Researcher: The target is RNase P component 2 from archaea, or possibly one domain of it, and the design is a 74-residue minibinder.

Target sequence: MKKIKRHRYIYFEVSYVEDSLFCTHPELIQTIQKQTYKLYSKSTKELGLWVIYFDGTIGILKCYHKEKENVIKLLQSLTKIGIKTVIITTYKTSGTIQGISKKKLNYTH

Starting binder: GIIEIIKRIIKIIVSISLKLDRIHESLYEKRKKEEDEKKKEEYREMQLIIQDIDDVLKDMFYFLHYILFLLLNQ

Structure prediction before any mutation:
């Protein structure tokens, strides 16, 4: 019997040692996929993980609610994205997207 | 260009997924309040359909971001 899965949203920030270097959304995704496999022998799909917003510094992801702590540990374990040395800080989590942002995200231009 | 089109498609996929998440949570709340077991099962089946759609959107999201990665890192 297939189970109903609930999600958590995680707000995070990427800080760079070299201020002029920023990673792209696809670079972050590739790094997260590699780290997920390294730490857990799993795909990001198994964690329900996808980065729904990333502008180079601020990110929002969703994942299965039961995987929240594993994903936080994964993010905190990242020290490099490509050649860029980074520090990733998680600020808050929420069961809704509204609870994650004090300002609404612009999903269109 | 093609990169901007792909970025627009990704934004649409995310927007749809967020709307589906709201519906999924609304159905969760309806199931909690519902006493009729037949109606509870109907809400559960709707949630499962929404989950299947979101899984397809997730696959599309990752595929499109892989394409962007290739285009930007040639």
């Amino acid at each position: 019997m297939k189970k109903i899965k609930r999600h958590r949203y995680i707000y995070f920030e990427v800080s760079y040692v070299e201020d002029s270097l920023f990673c792209t959304h696809p670079e972050l995704i590739q790094t997260i996929q590699k780290q997920t496999y390294k730490l857990y022998s799993k795909s990001t799909k198994e964690l329900g993980l996808w980065v729904i917003y990333f502008d180079g510094t601020i990110g929002i992801l969703k994942c299965y609610h039961k995987e929240k702590e594993n994903v936080i540990k994964l993010l905190q374990s990242l020290t490099k994205i490509g050649i860029k040395t980074v520090i990733i800080t998680t600020y808050k989590t929420s069961g809704t997207i509204q609870g994650i942002s004090k300002k609404k995200l612009n999903y269109t231009h | 260009g093609i990169i901007e089109i792909i970025k627009r498609i990704i934004k649409i996929i995310v927007s749809i997924s967020l709307k589906l998440d709201r519906i999924h949570e609304s159905l969760y709340e309806k199931r909690k309040k519902e006493e009729d077991e037949k109606k509870k099962e109907e809400y559960r089946e709707m949630q499962l359909i929404i989950q299947d759609i979101d899984d397809v959107l997730k696959d599309m999201f990752y595929f499109l971001h892989y394409i962007l990665f290739l285009l930007l890192n040639q």

What is the site like?

Modeller: Two binder helices cover target strands bearing Tyr9, Trp50, Ile52 and Lys62, nearby helices, and the lysine-rich N-terminus. All structures and binding outcomes here are computed predictions, not measurements.

Researcher: What does Phe69Gln do in the binder's second helix?

Modeller: It is predicted to destabilize the complex greatly. Phenylalanine lies against target Pro26, Glu27 and Gln30, whereas glutamine reaches only Pro26. A new backbone hydrogen bond there apparently cannot replace the ring's broad packing.

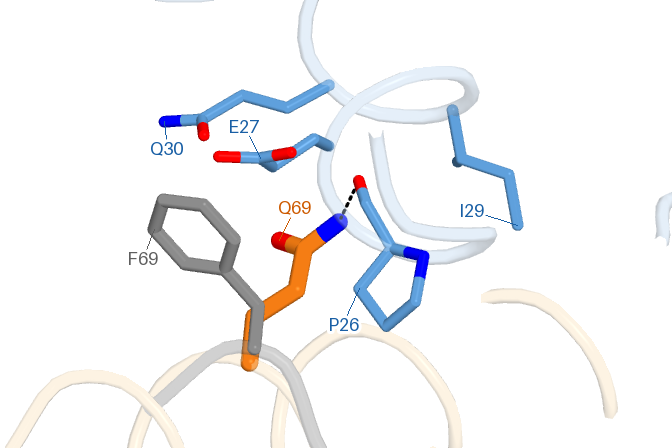
Phe69Gln, with the old side chain gray, the new one orange, and target Pro26, Glu27, Ile29 and Gln30 blue. Throughout, dashed lines are the polar contacts of just the one model drawn; the text goes by what most predictions agree on, which may be fewer bonds.

Researcher: And Glu25Arg, in the first helix?

Modeller: Predicted stability is about the same. A salt bridge to target Arg6 gives way to a hydrogen bond with the Gly95 backbone and contact with Thr96, perhaps an even trade. The starting design remains our template, the best so far.

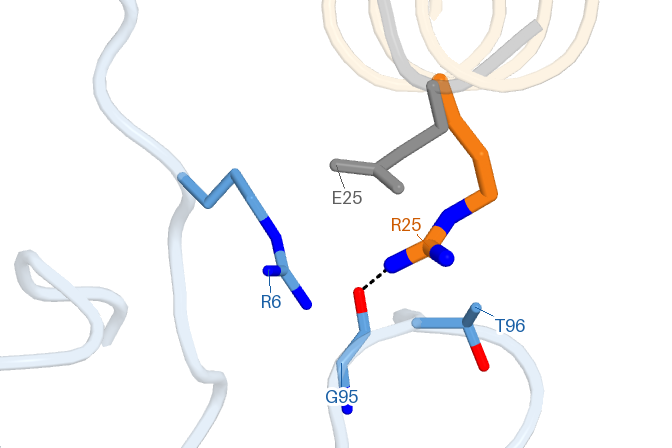
Glu25Arg beside target Arg6, Gly95 and Thr96.

Researcher: What about Lys58Tyr, in the second helix?

Modeller: This is predicted to stabilize the complex, and it becomes the template. Lysine only rests against target Trp50. Tyrosine keeps that contact, adds packing against Lys45, and hydrogen-bonds to Thr44 and the backbones of Thr44, Lys45 and Leu49. Removing a positive charge near target Lys45 may also help.

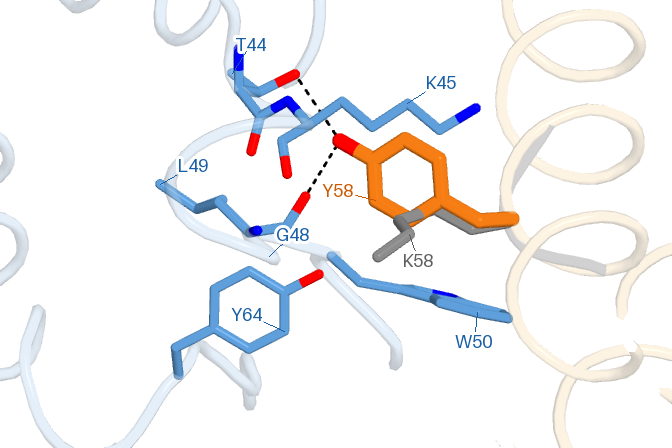
Lys58Tyr among target Thr44, Lys45, Leu49 and Trp50.

Researcher: Next door, Leu57Phe?

Modeller: The prediction hardly moves. Leucine packs against target Trp50, while phenylalanine only grazes it, so the larger ring seems to add nothing useful.

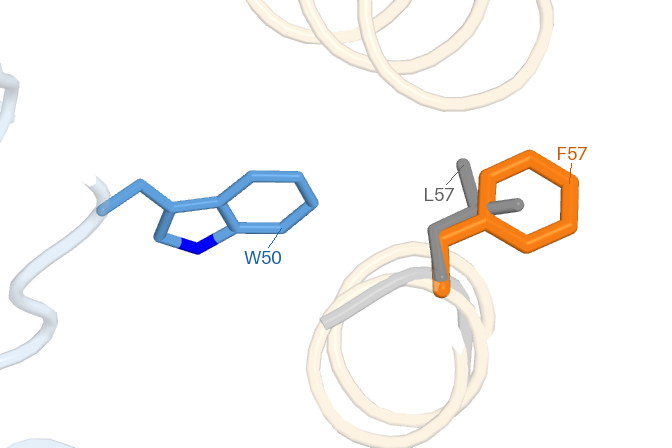
Leu57Phe beside target Trp50.

Researcher: How does Gln51Asp/His65Thr fare, both in the second helix?

Modeller: It leaves predicted stability much as it is. Gln51 hydrogen-bonds to the target backbone at Lys3 and Lys5, and aspartate keeps the Lys5 bond. Thr65 retains target Ile29 but loses His25, which binder Phe61 picks up, possibly compensating.

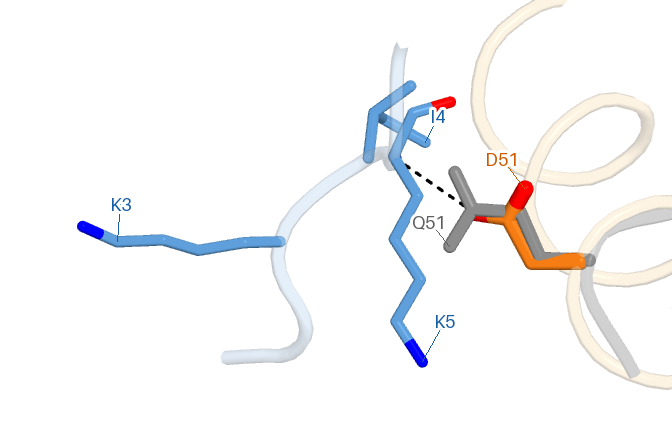
Gln51Asp beside target Lys3, Ile4 and Lys5.

Researcher: What happens with Tyr58Gln?

Modeller: No real change is predicted, so tyrosine stays. Glutamine loses the bonds to target Thr44 and Lys45, but still contacts Lys45 and Trp50 and bonds to the Leu49 backbone. An aromatic ring therefore seems optional here.

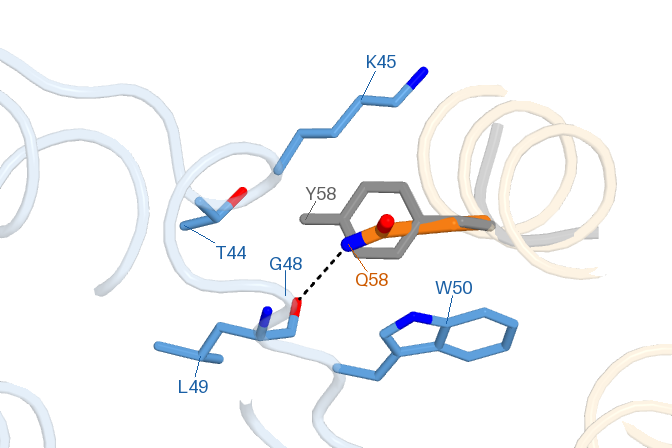
Tyr58Gln among target Thr44, Lys45, Leu49 and Trp50.

Researcher: And Leu48Ala/Asp52Phe, earlier in that helix?

Modeller: The pair is predicted to destabilize the complex. Leucine covers target Lys2 and Ile4, but alanine scarcely reaches Ile4. Phenylalanine gives up aspartate's salt bridge to Lys2 and finds no lasting partner. Either loss could be responsible.

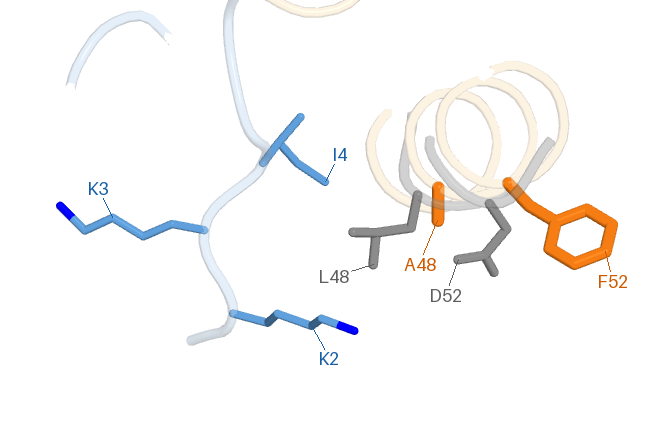
Leu48Ala/Asp52Phe beside target Lys2, Lys3 and Ile4.

Researcher: What about Gln51Thr?

Modeller: This substitution is predicted to destabilize the complex. The hydrogen bonds to the target's Lys3 and Lys5 backbone disappear, as does binder Arg44's bond to the Lys2 backbone. Short, branched threonine probably cannot place its polar group where glutamine or aspartate can.

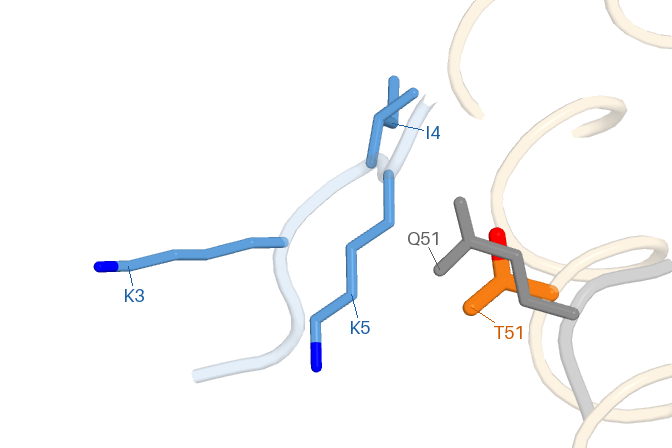
Gln51Thr beside target Lys3, Ile4 and Lys5.

Researcher: In the first helix, Leu18Tyr/Arg31Glu?

Modeller: A large destabilization is predicted. Leucine nestles among target Tyr9, Ile52 and Ile97, while tyrosine keeps only Ile97, perhaps being too bulky for that hydrophobic patch. Arg31 merely brushes target Ile4 and glutamate makes no lasting contact, but the charge reversal could also matter.

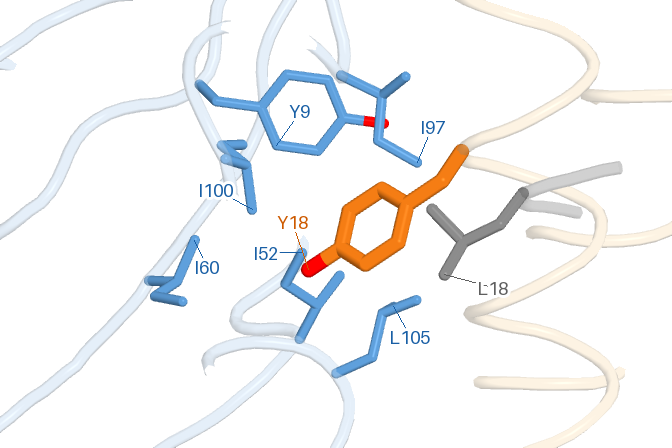
Leu18Tyr among target Tyr9, Ile52 and Ile97.

Researcher: And Asp59Glu/Tyr66Ser, in the second?

Modeller: The complex is predicted to be about as stable as before. Either acid pairs with target Lys45, and serine sacrifices only tyrosine's marginal contact with Gln30.

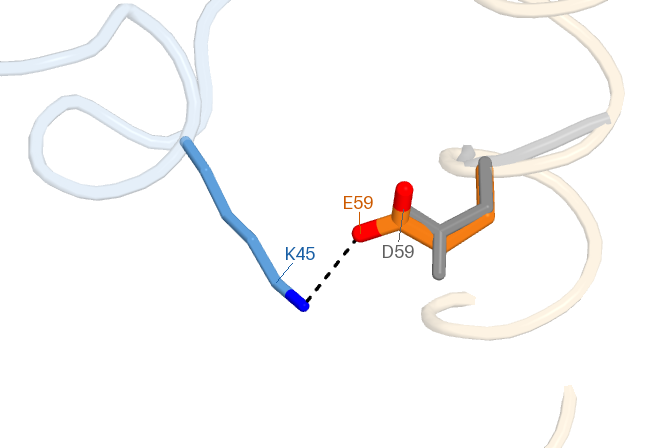
Asp59Glu beside target Lys45.

Researcher: What does Arg31Glu/Tyr58His do?

Modeller: It is predicted to destabilize the complex severely. Histidine loses the hydrogen bonds to target Thr44 and Lys45, yet keeps the Leu49 bond and adds one to Trp50. Glu31 again has no steady partner. These contacts do not readily explain so large a drop. Both variants containing Arg31Glu fare very poorly, which casts suspicion on it, though neither isolates it.

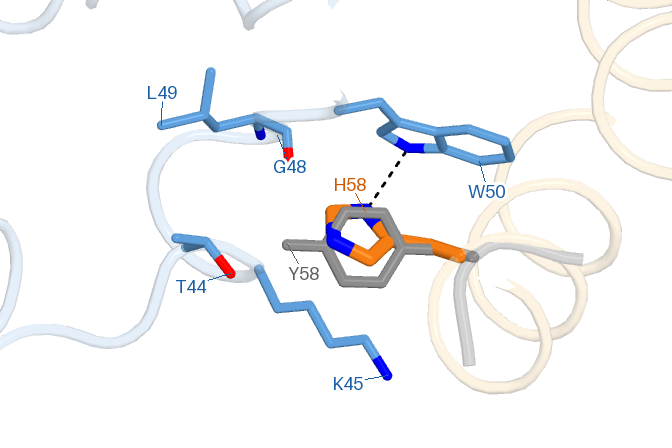
Tyr58His among target Thr44, Lys45, Leu49 and Trp50.

Researcher: How about Glu25Ala?

Modeller: Predicted stability is essentially unchanged. Alanine drops the salt bridge to target Arg6 and replaces it with nothing, suggesting that this bridge contributes little.

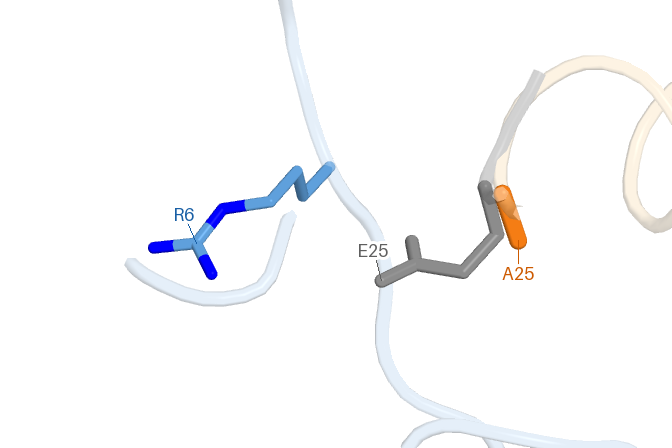
Glu25Ala beside target Arg6.

Researcher: And Asp54Glu/Tyr62Met, in the second helix?

Modeller: Together they are predicted to stabilize the complex, and both join Tyr58 in the template. Glu54 preserves the salt bridge to target Lys62. Binder Met62 keeps tyrosine's packing against target Ile29 and Gln33, but loses Thr44 and the Leu49 backbone bond. The contacts do not explain the gain, although a longer acid or a flexible methionine might fit more comfortably.

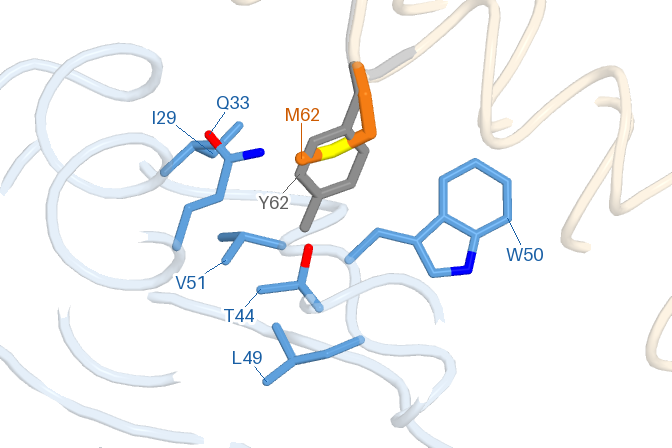
Tyr62Met among target Ile29, Gln33, Thr44 and Leu49.

Researcher: What about Asp21Leu/Gln47Ile, one in each helix?

Modeller: That variant is predicted to destabilize the complex. Aspartate hydrogen-bonds to target Tyr9 and pairs with Lys62, whereas leucine just lies against them, and binder Ser17 also loses its bond to that lysine. Position 47 touches target Ile4 either way, so the broken polar network is the likelier cause.

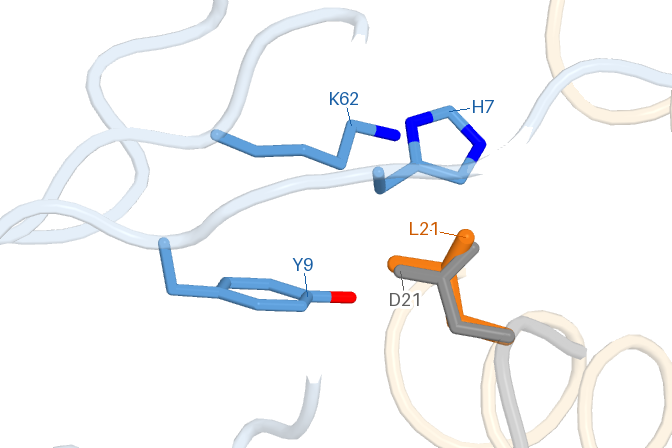
Asp21Leu beside target His7, Tyr9 and Lys62.

Researcher: And Arg22Glu, in the first helix?

Modeller: It has little effect on predicted stability. Arginine skims target Gln98 and glutamate hydrogen-bonds to it, but such a bond may do little more than replace one to water.

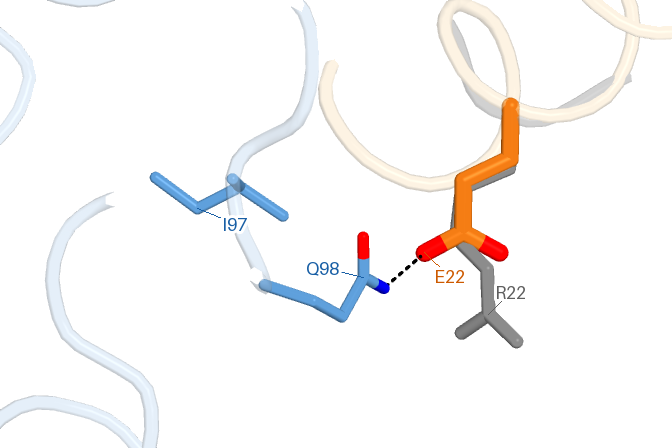
Arg22Glu beside target Ile97 and Gln98.

Researcher: How does Gln47Met/Phe69Tyr fare?

Modeller: It is predicted neither to stabilize nor to destabilize the complex appreciably. Methionine maintains the contact with target Ile4, and tyrosine covers Pro26, Glu27 and Gln30 as phenylalanine does, consistent with that surface suiting a ring.

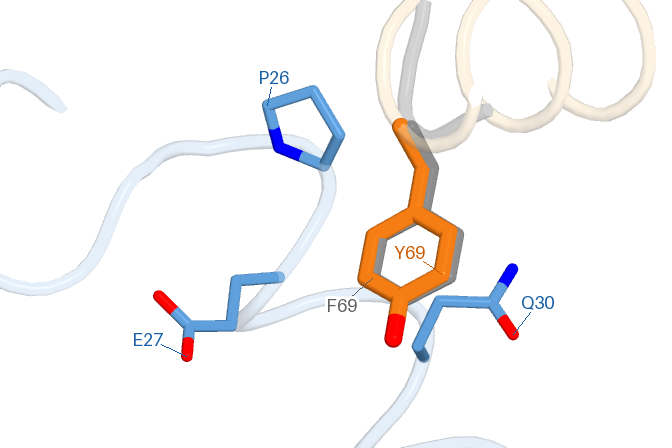
Phe69Tyr beside target Pro26, Glu27 and Gln30.

Researcher: And Val14Trp/Glu25Asp, in the first helix?

Modeller: These are predicted to destabilize the complex. Tryptophan contacts target Ile52 as valine does, aspartate loses the Arg6 bridge and only grazes Gly95, and binder Phe61 loses target Ile29. Since position 25 tolerates arginine and alanine, tryptophan's bulk is a plausible but unproven cause.

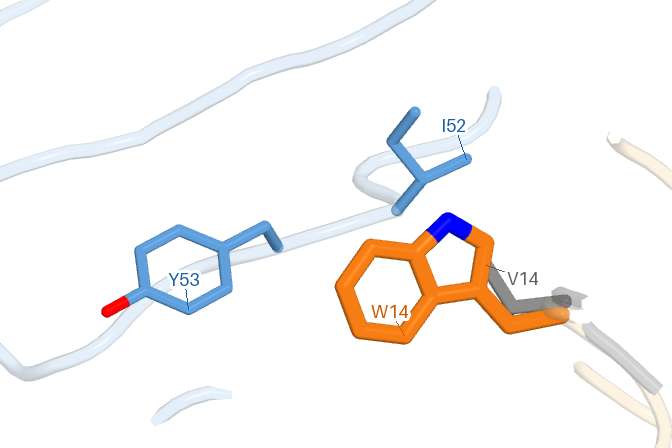
Val14Trp beside target Ile52 and Tyr53.

Researcher: Which design comes out best overall?

Modeller: The one carrying Asp54Glu/Lys58Tyr/Tyr62Met, which is predicted to form a far more stable complex than the starting design.

Its sequence: GIIEIIKRIIKIIVSISLKLDRIHESLYEKRKKEEDEKKKEEYREMQLIIQDIEDVLYDMFMFLHYILFLLLNQ

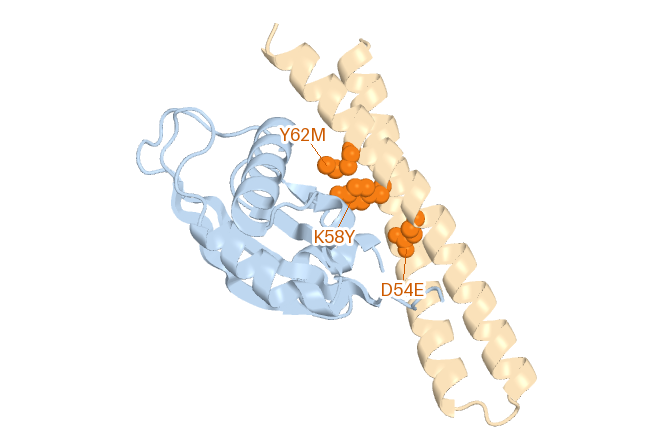
The whole final complex, with the target pale blue, the binder pale orange, and the Asp54Glu/Lys58Tyr/Tyr62Met side chains as orange spheres.

Researcher: So what does this target want from a binder?

Modeller: The predictions favor an aromatic ring at binder position 69 against target Pro26, and tyrosine or glutamine at 58, bonding to the backbone beside target Trp50. Position 51 does best with a polar group that reaches the target's N-terminal backbone. Paired substitutions give less certain support to binder Leu18 and Leu48 for packing, Asp21 and Asp52 opposite target lysines, and Glu54 together with Met62. Binder positions 22 and 25 appear more forgiving.

The predictions argue against glutamine at 69, threonine at 51 and lysine at 58. More tentatively, they disfavor bulky rings at 14 and 18, glutamate at 31, and hydrophobic replacements for the acids at 21 and 52.